# A nanobody on the strands, helix and loop of an S4 domain

The surface this nanobody covers is made of beta strands, a piece of helix and the loop that follows it. It belongs to an RNA-binding S4 domain-containing protein from Bacteroidota, and the sequence here may be just one domain of that protein.

Target sequence: MSSGEFQYILEQEYIELISLLKYLRLSETGGHAKMMVDAGLVTRNGETEYRRRAKIRAGEILEVEGHTIRIIPGRPRQERTV

Starting nanobody: QVKLEESGGGLVQAGRSLRLSCAASEHLSNLFKMGWFRQAPGKERESVAVIGLDGNLTSYADSVKGRFTISRDNAKKTLYLQMNSLKPEDTAVYYCAAAKYLNSDFDSWGQGTQVTVSS

The predicted pose of the binder on its target:
């Protein structure tokens, strides 16, 4: 059971698409993330995203390799004030 | 293959809480995806909760959302499941599981710990 629906807590204003894909380790290599974007395997808010450095922000929904990832704002007051 | 060992199961009254732990034999930085699964008698094993390496990526079964919280402490090599507002329907053997990548099948499994919720 490798697919599913996930929530990702984004603690910054944005994250670049290839950085997020590498961070999630959706494959065995980081280079695979670039190939996935170039091949049109990433859907952003229902539309295919081809820009490796697209700025992904809270409120967006990504679909990749059968995973749905909802980007959630992560602004706990304690974490941000320290 | 990582060794995973669950603990913290037991008999508990409905409405109460229980915290499961899963100790891993190696550093968790190599285990991107970890999760809890459960299997009730006569039913198929089902996913309960999954967590990514840094704790920011999570997934929960609808039946446990708002009641269960998955967390991991990579420094202590431990995965947790905080189970609040327990119901008799939560009665099952609970398994800890891990995978190296998000899109890999879980390939490391614990032996399970029994949770029994009495009404």
């Amino acid at each position: 059971m490798s697919s599913g629906e996930f929530q990702y807590i984004l603690e910054q204003e944005y994250i670049e698409l290839i950085s997020l894909l590498k961070y999630l380790r959706l494959s065995e290599t980081g280079g695979h993330a670039k190939m996935m974007v170039d091949a049109g395997l990433v859907t952003r808010n229902g539309e295919t995203e081809y820009r490796r450095r697209a700025k992904i922000r809270a409120g967006e929904i990504l679909e990749v390799e059968g995973h749905t990832i909802r980007i959630i704002p992560g602004r706990p007051r304690q974490e941000r004030t320290v | 293959q990582v060794k995973l060992e669950e603990s913290g199961g037991g008999l508990v009254q409905a409405g109460r809480s229980l915290r499961l732990s899963c100790a891993a034999s190696e550093h968790l930085s190599n285990l991107f995806k970890m999760g809890w699964f459960r299997q009730a008698p006569g039913k198929e094993r089902e996913s309960v909760a999954v967590i990514g390496l840094d704790g920011n990526l999570t997934s929960y079964a609808d039946s446990v959302k708002g009641r269960f919280t998955i967390s991991r402490d990579n420094a202590k090599k431990t995965l947790y499941l905080q189970m609040n507002s327990l119901k008799p329907e939560d009665t099952a053997v609970y398994y800890c599981a891990a995978a190296k990548y998000l899109n890999s099948d879980f390939d490391s499994w614990g032996q399970g710990t029994q949770v029994t919720v009495s009404s």

All structures are computed, as is every judgment that a change strengthens, weakens or preserves binding; nothing is measured. Residues are numbered sequentially along each chain, without an antibody numbering scheme. Each trial makes one substitution in the working design, the best nanobody so far, and is compared with it.

## CDR2 and the target's strand

The first trial changes Leu57 to Trp in the nanobody's CDR2, which likely disfavors complex formation by a wide margin. Leucine rests against the target's Phe6, Tyr8 and Leu24, a largely hydrophobic cluster. With tryptophan, no reliable bound arrangement emerges. Its double ring may be too large for the space, though there are no new contacts to check that against.

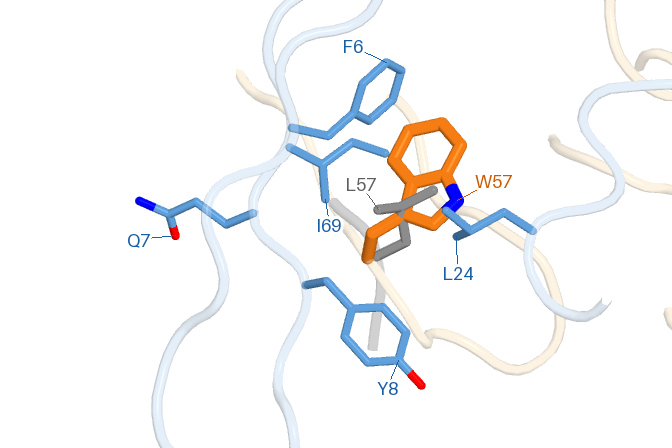
Leu57 to Trp, overlaid on the earlier pose near target Phe6, Tyr8 and Leu24, with the old side chain gray, the new one orange and target residues blue. Each close-up shows one of several predicted models, with close polar atoms joined by dashes; a bond that most other predictions lack is treated as absent in the text.

Next door, Asn56 to Arg brings a large improvement in predicted affinity. Asparagine lies against the target's Tyr8 and Ile9 and pairs its backbone with that of Ile9. Arginine keeps all this and adds a hydrogen bond to Tyr8, plausibly thanks to its long reach and hydrogen-donating tip. Elsewhere, the nanobody's Phe32 now meets target Tyr23, and its Leu102 meets target Leu24. Arg56 joins the working design.

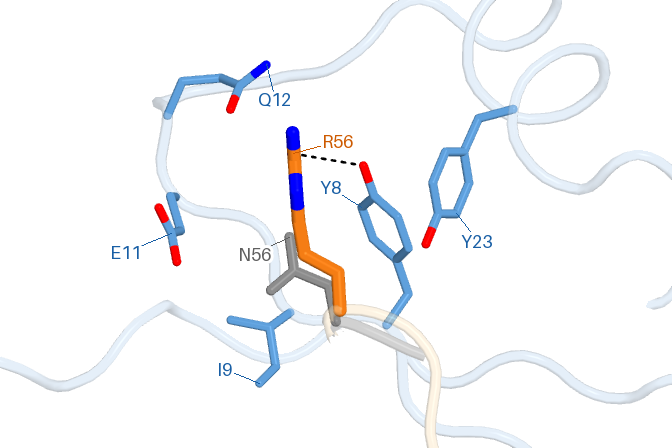
Asn56 to Arg beside target Tyr8, Ile9 and Tyr23.

## Around the helix and the N-terminus

Binding after Phe32 to Leu, in CDR1, is predicted to be much weaker. The phenyl ring spans the target's Tyr23, Leu24 and Arg25, where the helix gives way to the loop, while leucine reaches only Arg25. The nanobody also loses the hydrogen bond from Arg56 to target Tyr8 and a backbone bond between Leu102 and target Arg25. The broad ring seems to help seat the other loops.

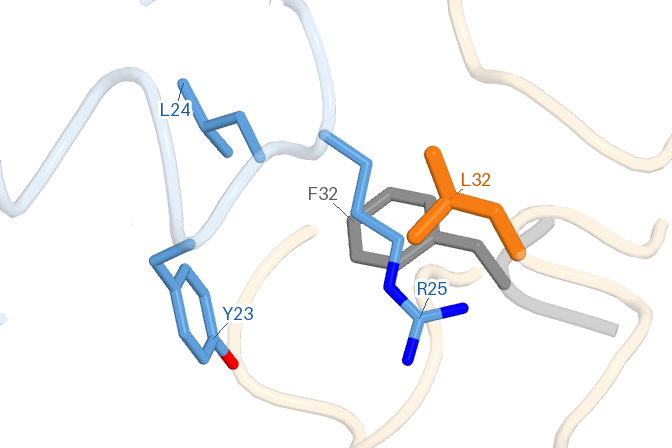
Phe32 to Leu against target Tyr23, Leu24 and Arg25.

Changing Asp54 to Tyr in CDR2 likely works against complex formation. Aspartate sits against the target's Tyr23 and hydrogen bonds to it, a natural pairing of carboxylate and hydroxyl. The new tyrosine only grazes that residue, so the bond is lost with no ring stacking to compensate.

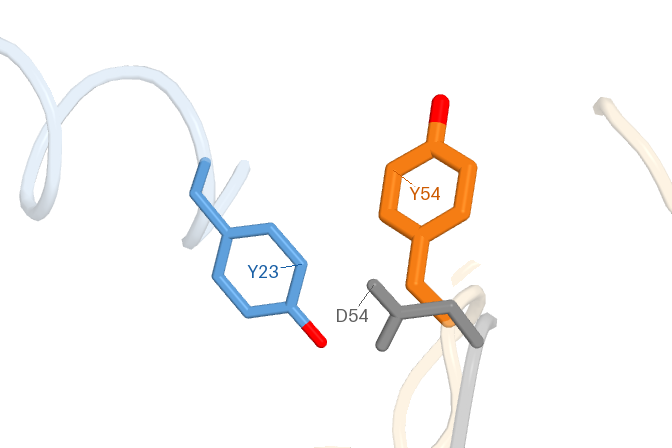
Asp54 to Tyr next to target Tyr23.

For Lys33 to Glu in CDR1, computed affinity falls far below that of the working design. Lysine hydrogen bonds to Ser2 near the target's N-terminus, and the glutamate variant has no dependable docked structure. Reversing the charge may upset more than that bond, but the contacts alone do not explain so large a drop.

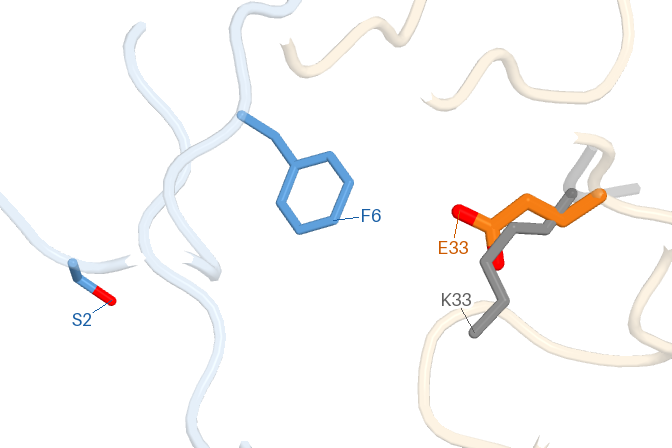
Lys33 to Glu near target Ser2 and Phe6.

## CDR3 and the target's loop

Binding after Tyr101 to Val is predicted to be about the same. In CDR3, the tyrosine lies along the target's Arg25, Ser27 and Glu28. Valine touches the same residues plus Leu26, and the backbone of nanobody Ser29 gains a hydrogen bond to target Arg25. A compact, branched side chain can apparently stand in for the ring, but without a clear gain, Tyr101 stays.

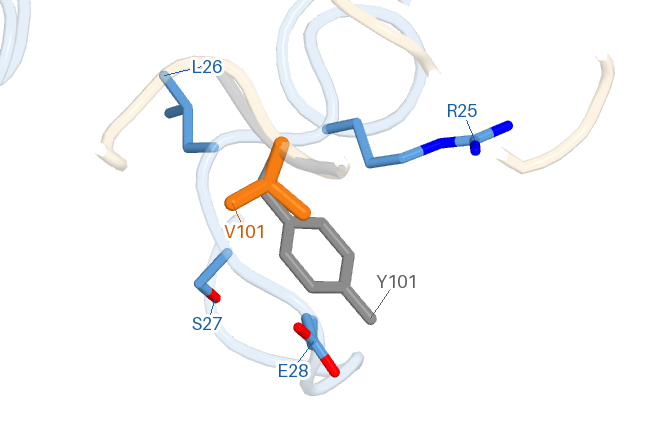
Tyr101 to Val along the target loop from Arg25 to Glu28.

Tyr101 to Phe likely leaves complex formation essentially unaffected. Phenylalanine covers target Arg25, Ser27 and Glu28 as tyrosine does, and the Ser29 bond appears again. The missing hydroxyl seems to matter little, and the working design is unchanged.

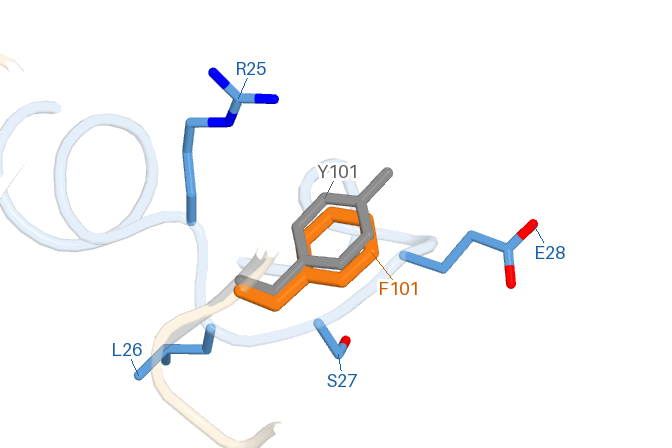
Tyr101 to Phe beside target Arg25, Ser27 and Glu28.

Further along CDR3, Asn103 to Phe lowers predicted affinity. Asparagine hydrogen bonds to the target's His67 and to the backbone of Leu26, with which its own backbone also pairs. Phenylalanine touches target Leu26, Val64, Glu65 and His67 but makes none of those bonds, and the nanobody's Leu102 loses its hold on Leu26 and His67. Even with the Ser29 bond present, wider contact seems a poor trade for this polar network.

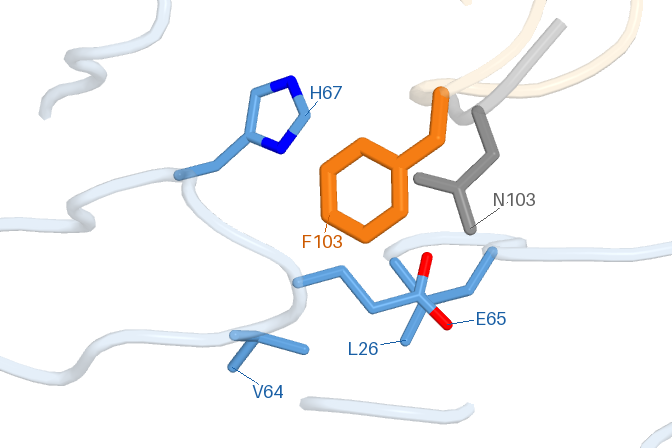
Asn103 to Phe among target Leu26, Val64, Glu65 and His67.

## The strand side and the loop side

Back in CDR2, binding after Arg56 to Leu is expected to be weaker. Leucine preserves the backbone pairing with target Ile9, rests on Tyr8 and Ile9, and also reaches Glu11. Its hydrocarbon side chain cannot hydrogen bond to Tyr8, however, which may account for the loss.

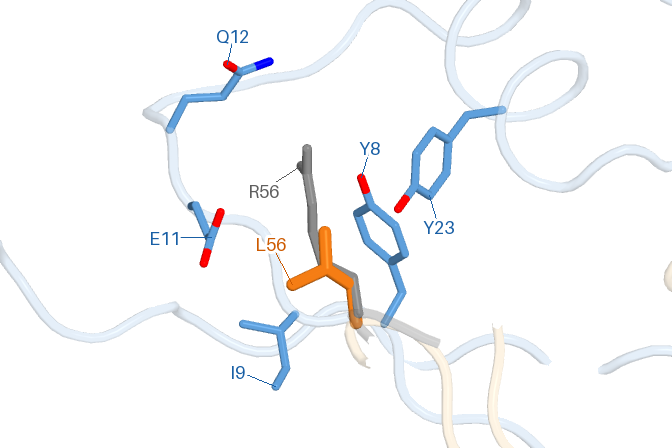
Arg56 to Leu near target Tyr8, Ile9 and Glu11.

Arg56 to Ser also likely disfavors complex formation. Serine still touches target Tyr8 and pairs its backbone with Ile9, and the Ser29 bond turns up here too. But it gives up the packing against Ile9 and the hydrogen bond to Tyr8. Although polar, it is probably too short to do arginine's job.

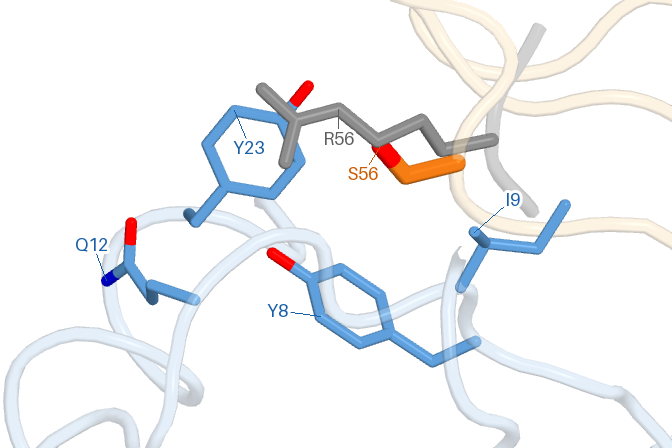
Arg56 to Ser beside target Tyr8 and Ile9.

In CDR3, Tyr101 to Ala gives a decline in modelled affinity. Where tyrosine covers target Arg25, Ser27 and Glu28, alanine just brushes Arg25. Its neighbors suffer too: Leu102 loses its backbone bond with target Arg25, and Asn103 its side-chain bonds to target His67 and the Leu26 backbone. A methyl group appears too small to support this stretch of CDR3.

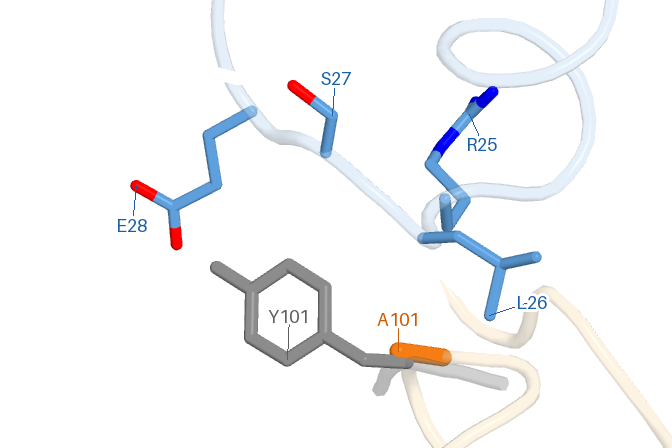
Tyr101 to Ala facing the target loop from Arg25 to Glu28.

Binding after Arg56 to Lys is predicted to be weaker. Lysine keeps contact with target Tyr8 and the backbone pairing with Ile9, but loses the Tyr8 hydrogen bond and the packing on Ile9. A new contact between nanobody Ala61 and target Met1 does not make up the difference. Positive charge alone seems insufficient: among the residues tried here, only arginine, with its flat guanidinium group, bonds to Tyr8.

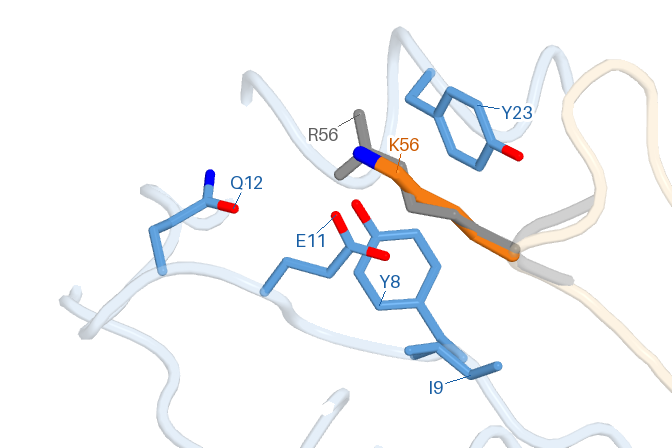
Arg56 to Lys near target Tyr8, Ile9 and Glu11.

Leu57 to Pro likely disfavors complex formation strongly. Leucine's fit against target Phe6, Tyr8 and Leu24 gives way to a model with no trustworthy placement. Proline is shorter and constrains the backbone, so it could both empty this site and distort CDR2 between the residues that pair with the target's strand.

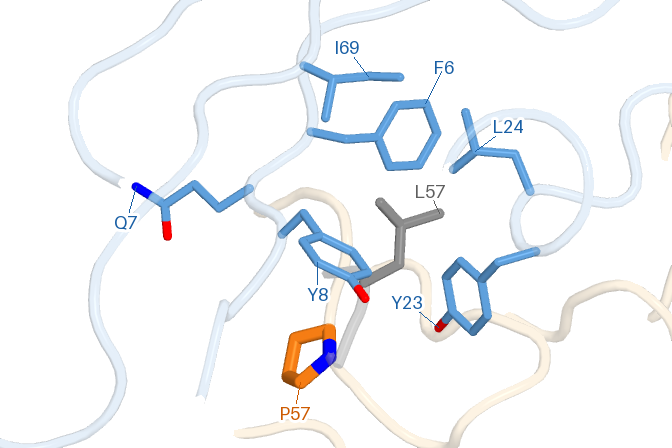
Leu57 to Pro, overlaid on the earlier pose near target Phe6, Tyr8 and Leu24.

With Tyr101 to Lys, predicted affinity falls below that of the working design. Lysine might seem a good partner for the target's acidic Glu28, yet it hardly meets it and leaves Arg25 and Ser27 behind. Nanobody Phe32 loses contact with target Tyr23, and Leu102 and Asn103 lose hydrogen bonds to the loop's backbone. Taken with valine, phenylalanine and alanine, this suggests a need for uncharged bulk that lies against the loop.

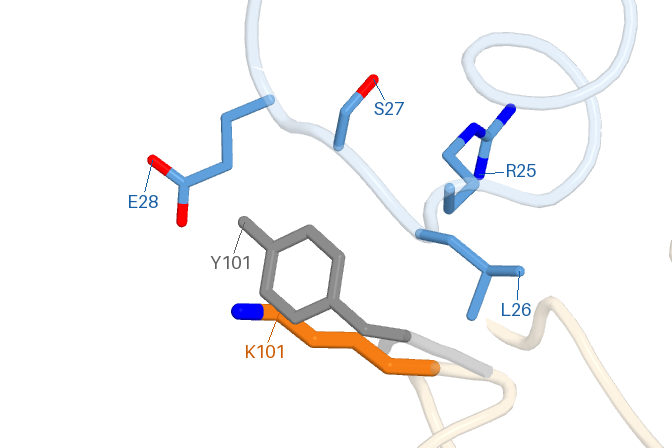
Tyr101 to Lys beside target Arg25, Ser27 and Glu28.

## CDR2 at the strand's edge

Binding after Leu57 to Ile is predicted to be far weaker. Isoleucine keeps target Phe6 and Leu24 but exchanges Tyr8 for Tyr23. Over in CDR3, Leu102 and Asn103 lose hydrogen bonds to the backbone of target Arg25 and Leu26. The two side chains are isomers, so this result, alongside tryptophan and proline, points to a site that selects for shape as well as hydrophobicity.

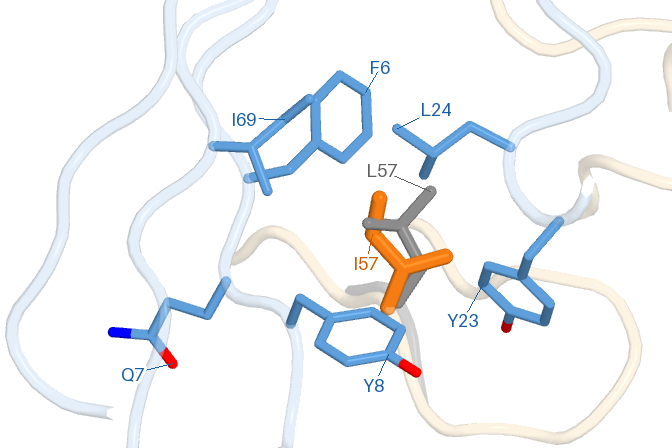
Leu57 to Ile among target Phe6, Tyr8, Tyr23 and Leu24.

Thr58 to Asn likely favors complex formation. Threonine engages the target's Gln7 only backbone to backbone. Asparagine keeps that pairing, rests against Gln7 and adds a hydrogen bond to it, as suits an amide that can both donate and accept. Nanobody Arg56 now touches target Tyr23, and the backbone of Leu57 bonds to that residue. The Ser29 bond also forms, though it accompanies unchanged and poorer variants too, so it explains little. Asn58 is carried forward.

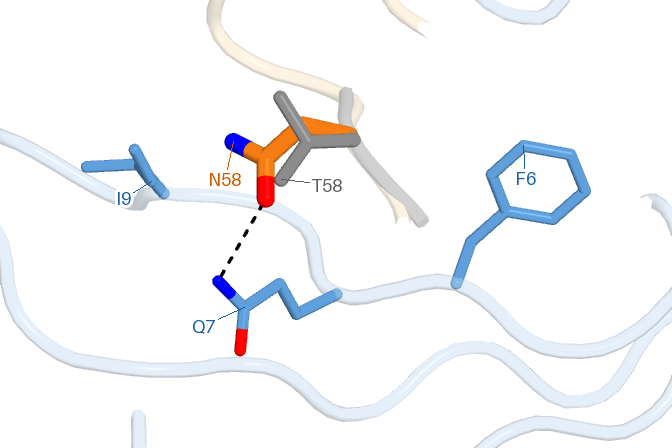
Thr58 to Asn beside target Phe6, Gln7 and Ile9.

## The complex as a whole

The best design overall combines Asn56 to Arg with Thr58 to Asn. It is predicted to bind far better than the starting nanobody, with moderate confidence in the modelled interface.

Final nanobody: QVKLEESGGGLVQAGRSLRLSCAASEHLSNLFKMGWFRQAPGKERESVAVIGLDGRLNSYADSVKGRFTISRDNAKKTLYLQMNSLKPEDTAVYYCAAAKYLNSDFDSWGQGTQVTVSS

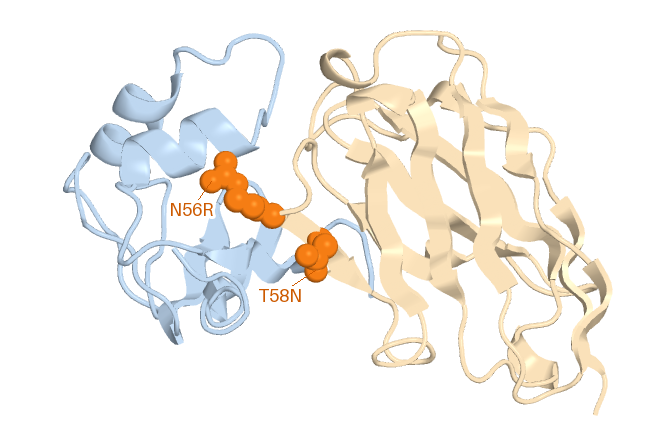
The final complex, with the target pale blue, the nanobody pale orange and the changed side chains, Arg56 and Asn58, as orange spheres.

## What this target wants

Along the target's strand, the predictions favor a CDR2 that pairs its backbone with Gln7 and Ile9 and adds side-chain hydrogen bonds, from Arg56 to target Tyr8 and from Asn58 to target Gln7. Between them, they favor leucine at nanobody position 57, fitted against the target's Phe6, Tyr8 and Leu24.

At the helix, the models prefer the broad ring of nanobody Phe32 and the carboxylate of Asp54, both meeting target Tyr23. Along the loop, position 101 accepts tyrosine, phenylalanine or valine, while Asn103 supplies a small polar group for the target's Leu26 backbone and His67. Nanobody Leu102 sits against target Phe6, Leu24, Leu26 and His67, but no trial tests it.

The predictions argue against reshaping Leu57, shrinking Phe32, reversing the charge of Lys33, or putting alanine or lysine at position 101. They also disfavor giving up the hydrogen bonds at nanobody positions 54, 56 and 103, even for a side chain that touches more of the target.